# Designing a nanobody against a mycobacterial DUF732 protein

The target is a DUF732 domain-containing protein from Mycobacterium sp. 1245111.1: MGATLTAIALQGLLWFSTPTAHADPIDDRFLAALQSRQITYKSAEAAIAAAHQVCTELGEGRTKADVAQEVIDRSGLDPYHAGYFVGASVGAYCPQFSD

The starting nanobody, numbered sequentially along its chain: QVQLQESGGGLVQAGGSLRLSCAASGRTDSLKAMGWFRQAPGKEREFVAAIKLSSGITYDADSVKGRFAISRDNAKNTVYLQMNSLKPEDTAVYYCAAKDGRSLSPRTDSYDYWGQGTQVTVSS

Folding the sequences together gives this model.
């Protein structure tokens, strides 16, 4: 009735702000964190893959500063948003690297 | 300000086990993470494993995953490295490291305090 049929019992505006991911709550929260800072991405899959790449590079011994610069270079994000992307990625997928 | 003392190194046959200990003393209440690095002759010091002291979250290098386990005893300000299924390639000086920050970075320059090292030799 409510959510399945349209706007009647719905918080319909939230549908457009809520990312759709394949059944992983961690992915959903990660994508929502990006959207909260207006970080745009080509697809949810691309954003999630980039987040895992952040974790891989940190595990290889790259600094967070170097990884953030790589995010800038590949995405065109400014330094603030690239730093936020790295922090969100770490919090979601590799908390061993979180401060 | 912080002193780290390793113990438990020695000579062991391949396939055997060994447990290293690292006791921290001094101003230990600021420490957030502790870990182990190792250095074989002619090689760079490399990350082995680390643990967040408060949460118990661990991180192991791929080369030791499934064979080594880091743990902590906060009452004793001590971390342990349980080393199983030892191989000759594990032969190295093992160093305890500690830091005021929480990140379990595999970089040596991320750690503030270092022990003197303990020799582990794995014979074939």
């Amino acid at each position: 009735m409510g959510a399945t049929l349209t706007a009647i019992a719905l918080q319909g505006l939230l549908w457009f702000s809520t990312p759709t991911a394949h059944a992983d709550p961690i992915d959903d929260r990660f994508l929502a964190a990006l959207q909260s800072r207006q970080i745009t991405y080509k697809s949810a899959e691309a954003a999630i893959a980039a987040a895992h790449q952040v974790c891989t590079e940190l595990g290889e011994g790259r600094t967070k500063a170097d990884v953030a610069q790589e995010v800038i270079d590949r995405s065109g994000l400014d330094p603030y948003h690239a730093g936020y992307f790295v922090g969100a990625s770490v919090g979601a997928y590799c908390p061993q690297f979180s401060d | 300000q912080v002193q780290l003392q390793e113990s438990g190194g020695g000579l062991v046959q391949a396939g055997g086990s060994l447990r290293l200990s690292c006791a921290a003393s001094g101003r230990t209440d600021s420490l957030k993470a502790m870990g182990w690095f190792r250095q074989a002759p002619g090689k760079e010091r490399e990350f082995v494993a680390a643990i967040k002291l408060s949460s118990g979250i661990t991180y192991d290098a791929d080369s030791v995953k499934g064979r080594f386990a880091i743990s902590r005893d906060n009452a004793k300000n001590t971390v342990y490295l349980q080393m199983n299924s030892l191989k000759p390639e594990d032969t190295a000086v093992y160093y305890c490291a500690a830091k005021d920050g929480r990140s379990l970075s595999p970089r040596t320059d991320s750690y503030d305090y270092w022990g003197q090292g303990t020799q582990v030799t794995v014979s074939s």

Every structure and binding outcome here is predicted, and none is measured.

## Candidate 1

Binder L104, in CDR3, rests against target Q96, and their backbones share a hydrogen bond. Does L104F gain or lose predicted affinity?

It loses a great deal, and no reliable pose emerges. The aromatic ring may be too bulky to let the backbones pair.

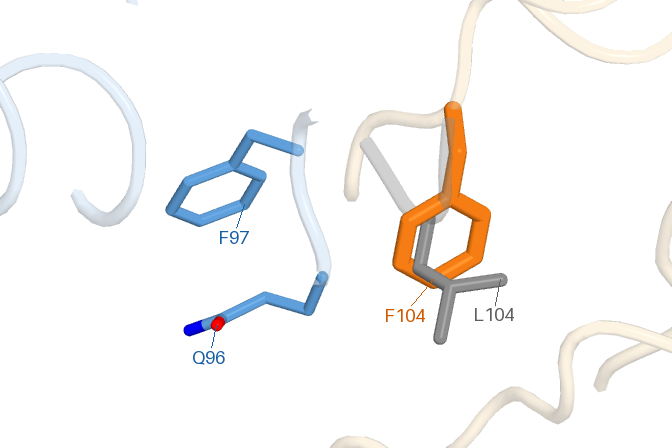
L104F on the earlier pose near target Q96 and F97, with the old side chain gray, the new one orange and target residues blue. Each close-up shows one of several predicted models, with close polar atoms joined by dashes; some don't hold up in repeat predictions, and the text doesn't count them.

## Candidate 2

Would L104V, at the same contact with target Q96, tighten or loosen the modelled grip?

Loosen it sharply, leaving the placement uncertain. Since smaller and larger side chains both fare poorly, leucine's particular shape probably matters.

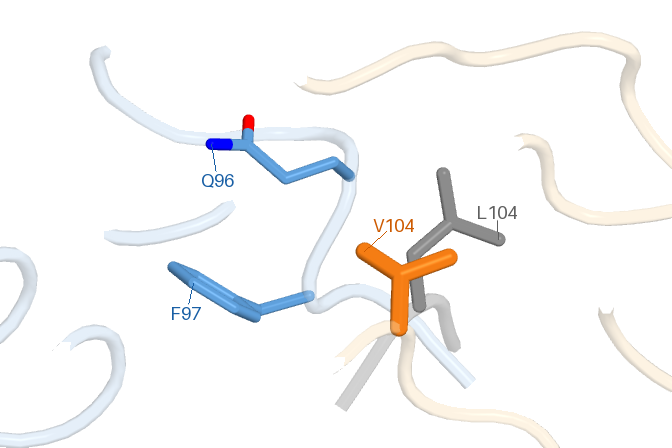
L104V near target Q96 and F97.

## Candidate 3

Binder R102, in CDR3, lies against target D99. Is the R102K variant expected to bind less well than the best design so far?

No, comparable binding is predicted, so arginine stays. Lysine keeps the D99 contact, suggesting that arginine's guanidinium group is dispensable.

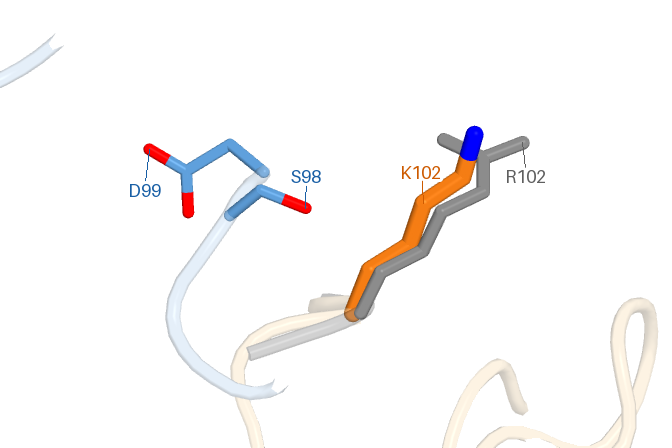
R102K near target S98 and D99.

## Candidate 4

Binder Y59, in CDR2, touches target Q96 and F97, L104 pairs with target Q96, and CDR3's P106 meets target G59. Is Y59F/L104T/P106T predicted to be affinity-enhancing, affinity-reducing or affinity-neutral?

Strongly affinity-reducing, with no dependable pose. L104T is a suspect because threonine branches like valine, but the three effects cannot be separated.

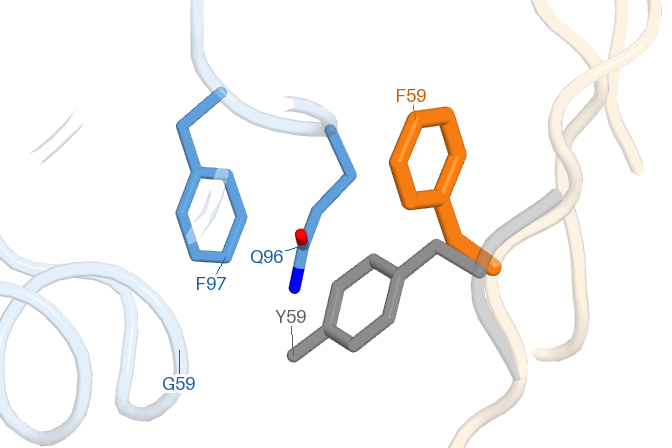
Y59F on the earlier pose near target G59, Q96 and F97.

## Candidate 5

Y59F alone removes the hydroxyl from the ring touching target Q96 and F97. Is predicted binding gained or reduced?

Gained, and the edit is carried forward. Binder F59 keeps both contacts and adds target G59, while binder P106 now also reaches target G61. Losing the hydroxyl may let the binder settle closer to these glycines.

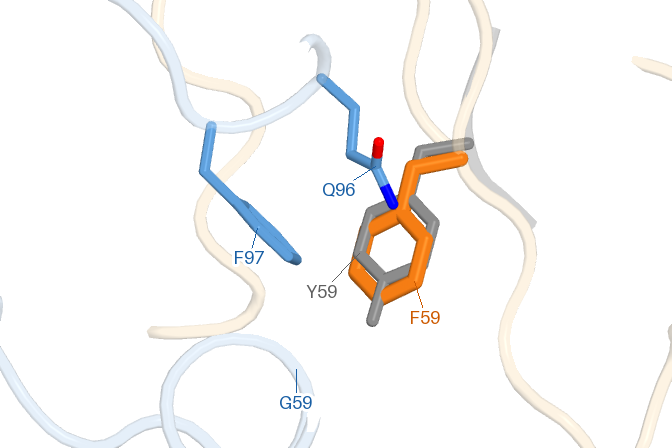
Y59F near target G59, Q96 and F97.

## Candidate 6

Binder F59 touches target G59, Q96 and F97, and P106 covers target G59 and G61. Binder R107 contacts target G61 and T63, hydrogen-bonding to the glycine's backbone. With F59K/P106N/R107Q, is modelled binding tightened or loosened?

Greatly loosened, by the look of it, and no clear pose remains. Replacing two nonpolar rings and shortening the arginine could each contribute.

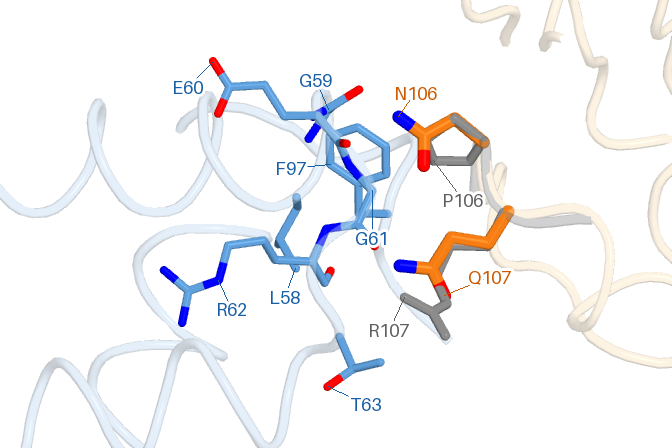
P106N/R107Q on the earlier pose near target G59, G61 and T63.

## Candidate 7

Binder S103 touches target F97 and hydrogen-bonds to its backbone, while binder F59 and P106 share target G59. Does F59Y/S103K/P106L gain or lose predicted affinity?

It loses heavily, and docking becomes unreliable. Tyrosine was compatible with a pose in the starting design, so the larger residues at 103 and 106 are the likelier causes.

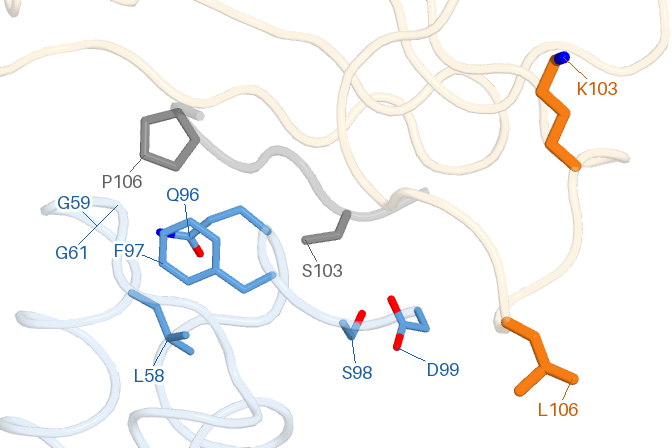
S103K/P106L on the earlier pose near target G59, G61 and F97.

## Candidate 8

Would S103N, replacing the serine bonded to target F97's backbone, tighten or loosen the predicted grip?

Tighten it, and N103 joins the best design so far. Asparagine still lies against F97 but lacks the hydrogen bond, so the contacts do not explain the gain.

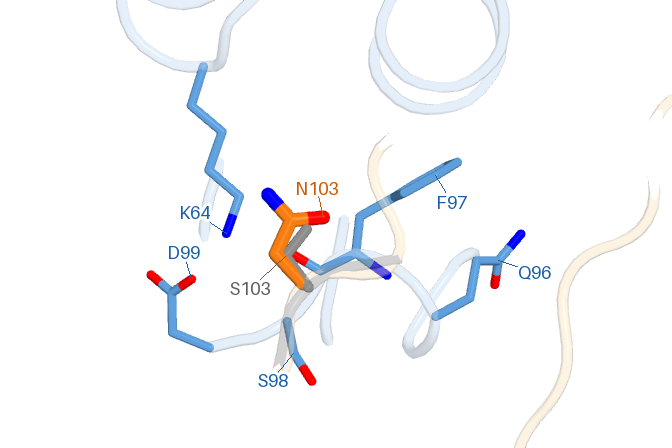
S103N near target Q96, F97 and S98.

## Candidate 9

Binder P106 sits against target G59 and G61. Is the P106A variant expected to bind less well?

Yes, much weaker binding is predicted, without a trustworthy pose. Proline's ring probably both stiffens CDR3 and fits the backbone that the glycines leave exposed.

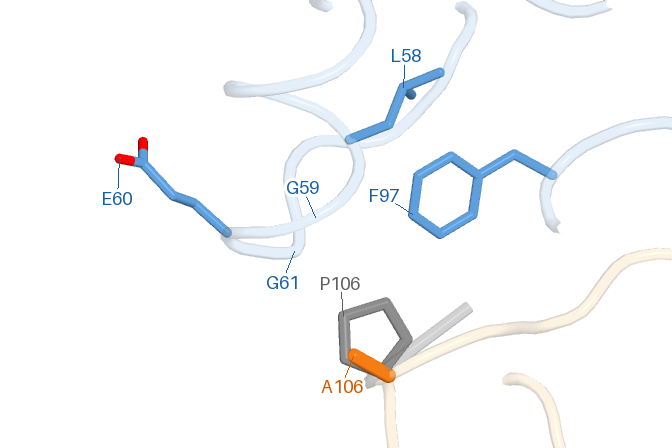
P106A on the earlier pose near target G59 and G61.

## Candidate 10

Binder I57, in CDR2, touches target Q96. Is I57L predicted to enhance affinity, reduce it or be neutral?

It is about neutral and is not adopted here. Leucine reaches target P95 as well as Q96, but the extra contact apparently adds little.

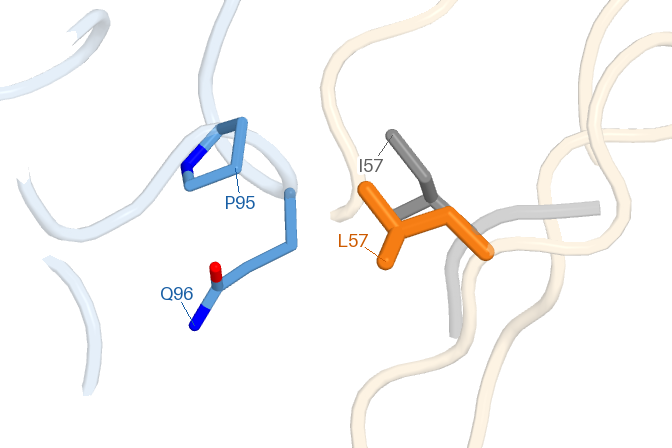
I57L near target P95 and Q96.

## Candidate 11

R102Y puts an aromatic ring where arginine meets target D99. Is computed binding gained or reduced?

Neither; it is essentially unchanged, and R102 remains. Tyrosine also rests on D99, so a positive charge seems unnecessary despite the acidic neighbor.

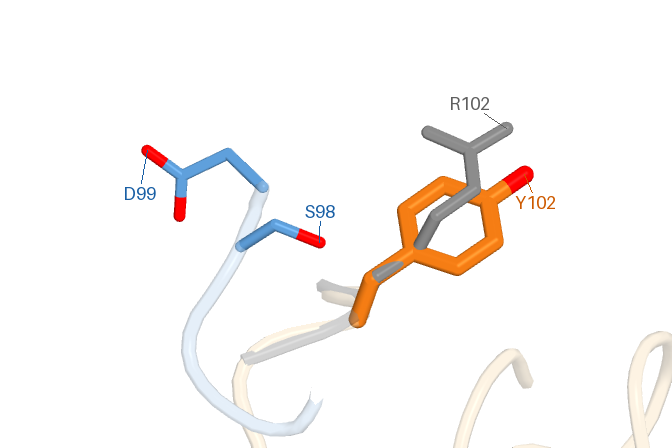
R102Y near target S98 and D99.

## Candidate 12

Binder L104 still pairs with and leans on target Q96. With L104S, is modelled binding tightened or loosened?

Greatly loosened, it seems, with no settled pose. Serine has the same backbone groups, so leucine's side chain probably holds them in position for pairing.

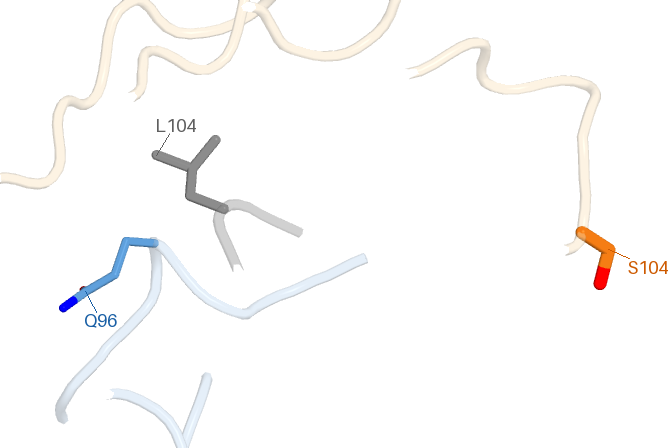
L104S on the earlier pose near target Q96.

## Candidate 13

Binder K52, in CDR2, touches target Q96 and hydrogen-bonds to the backbones of target P95 and S98, and to the S98 side chain. Binder T58 only grazes target Q96, and R102 meets target D99. Does K52I/T58S/R102F gain or lose predicted affinity?

It loses a great deal and has no convincing pose. Isoleucine cannot supply lysine's hydrogen bonds, making K52I the leading suspect, though it is never tested alone.

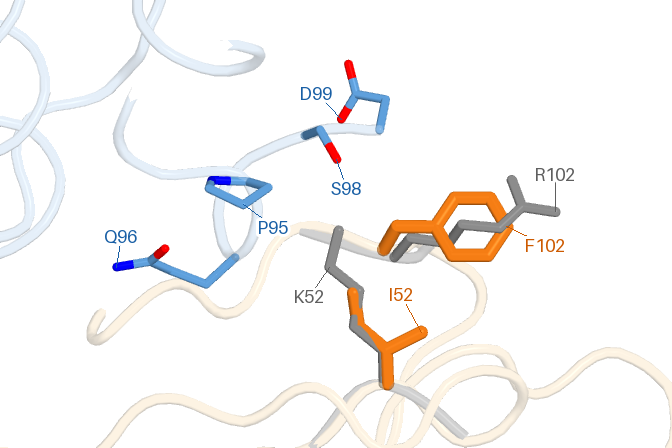
K52I/R102F on the earlier pose near target P95, Q96, S98 and D99.

## Candidate 14

Binder F59 spans target G59, Q96 and F97. Would F59A tighten or loosen the predicted grip?

Loosen it, though a pose survives. Alanine retains only the Q96 contact, suggesting that the ring is needed to bridge G59 and F97.

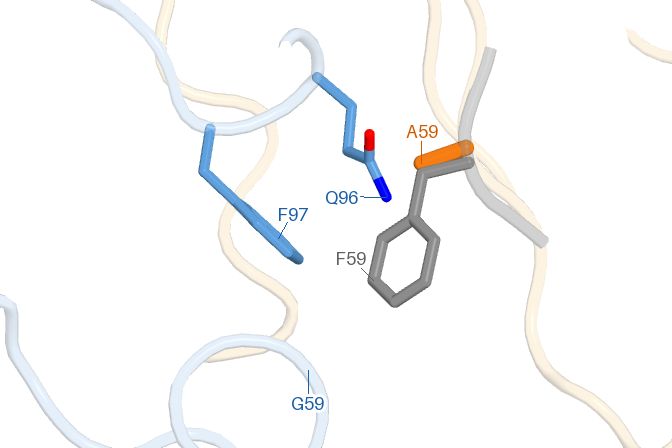
F59A near target G59, Q96 and F97.

## Candidate 15

Binder I57 touches target Q96, S105 just brushes target F97, and D112 has no lasting target contact. Is the I57L/S105T/D112Q variant expected to bind less well?

No, better binding is predicted, and all three edits are kept. Binder L57 adds target P95, T105 still only brushes target F97, and Q112 makes no stable contact. I57L alone was neutral, so the gain presumably involves the other edits or the combination, in a way the contacts do not reveal.

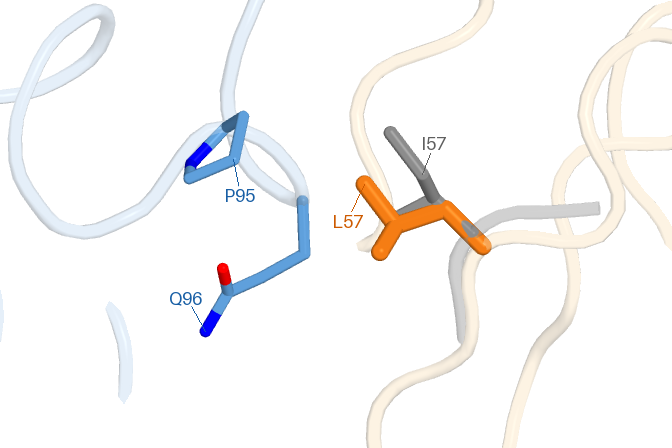
I57L near target P95 and Q96.

## Candidate 16

Binder L57 touches target P95 and Q96, F59 touches target G59, Q96 and F97, and T105 skims target F97. Is L57I/F59Y/T105S predicted to be affinity-enhancing, affinity-reducing or affinity-neutral?

Affinity-reducing. Binder I57 loses target P95, Y59 loses target G59, and P106 loses target G61, while S105 still skims F97. The glycine losses mirror candidate 5, so the restored hydroxyl is probably partly responsible.

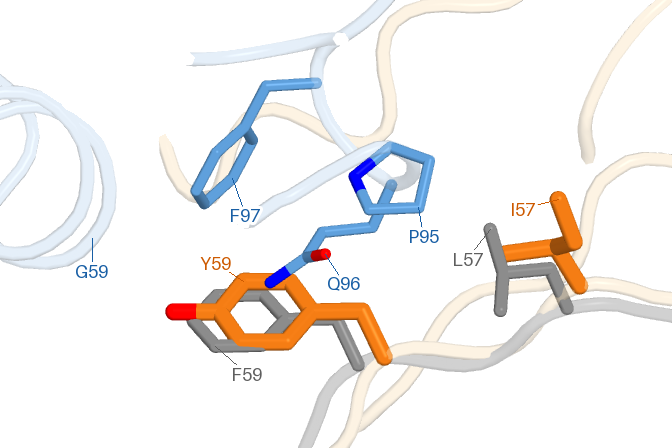
L57I/F59Y near target G59, P95, Q96 and F97.

## Candidate 17

Binder R107 lies along target G61 and T63 and hydrogen-bonds to the G61 backbone. Is predicted binding gained or reduced with R107L?

Greatly reduced, with no assured placement. Leucine is shorter and has no side-chain hydrogen-bond donor, so it probably cannot anchor to this target loop.

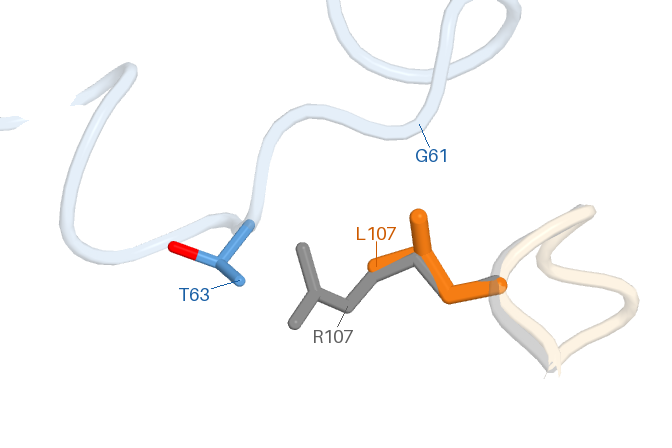
R107L on the earlier pose near target G61 and T63.

## Candidate 18

P106W places the largest side chain where proline meets target G59 and G61. Is modelled binding tightened or loosened?

Sharply loosened, by the look of it, and the pose is unresolved. Alanine fares similarly, which points to proline's compact, rigid ring as the useful feature.

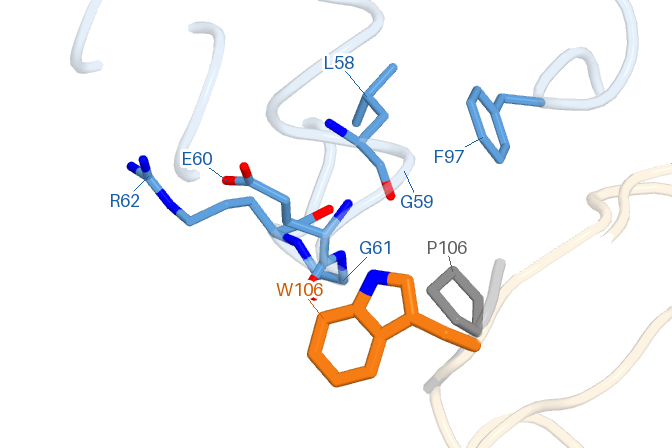
P106W on the earlier pose near target G59, E60 and G61.

## Candidate 19

Binder N103 rests against target F97. Does N103Y gain or lose predicted affinity?

It loses a great deal, with no credible pose. A site that accepts serine and asparagine probably lacks room for tyrosine.

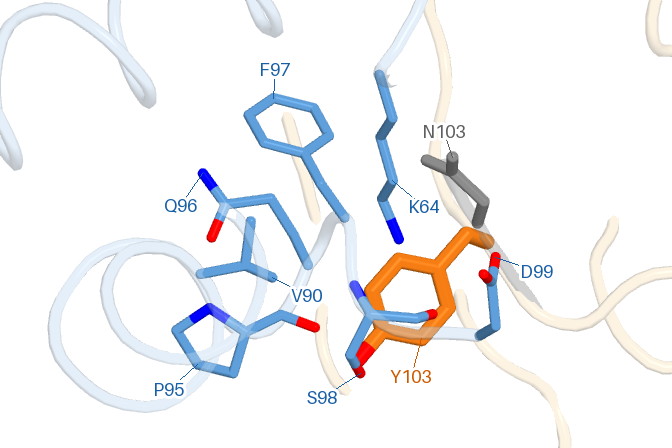
N103Y on the earlier pose near target K64, F97 and S98.

## What the target wants from a binder

The best design overall is candidate 15, carrying I57L/Y59F/S103N/S105T/D112Q: QVQLQESGGGLVQAGGSLRLSCAASGRTDSLKAMGWFRQAPGKEREFVAAIKLSSGLTFDADSVKGRFAISRDNAKNTVYLQMNSLKPEDTAVYYCAAKDGRNLTPRTDSYQYWGQGTQVTVSS

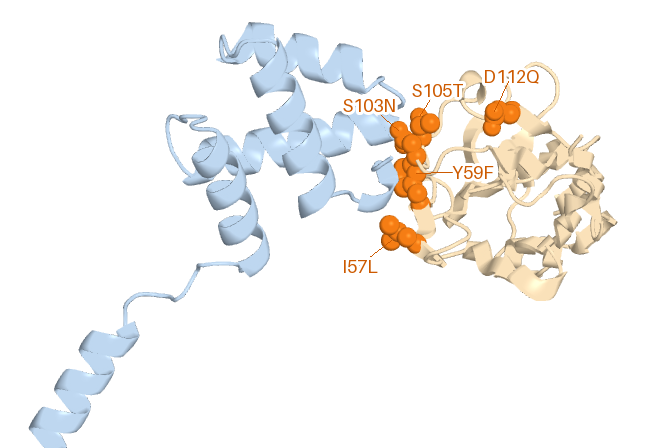
The final complex, with the target pale blue, the binder pale orange and side chains that differ from the start as orange spheres.

This design is predicted to bind far better than the start, with a confidently modelled interface. It covers two target stretches, G59 to T63 and P95 to D99, each running from a helix into a loop.

The predictions favor leucine at binder 104 against target Q96, proline at 106 over the target glycines, and arginine at 107 to bond with target G61's backbone. They favor phenylalanine at binder 59 to bridge the two stretches, and a compact polar residue at 103, with asparagine ahead of serine. Binder K52 appears worth keeping for its hydrogen bonds to target P95 and S98, though that evidence comes from a combined change.

Binder 102 accepts arginine, lysine or tyrosine, and 57 accepts isoleucine or leucine. L57, T105 and Q112 are favored only as a group. The models argue against replacing L104, P106 or R107, adding an aromatic ring at 103, and either removing the ring or restoring the hydroxyl at 59.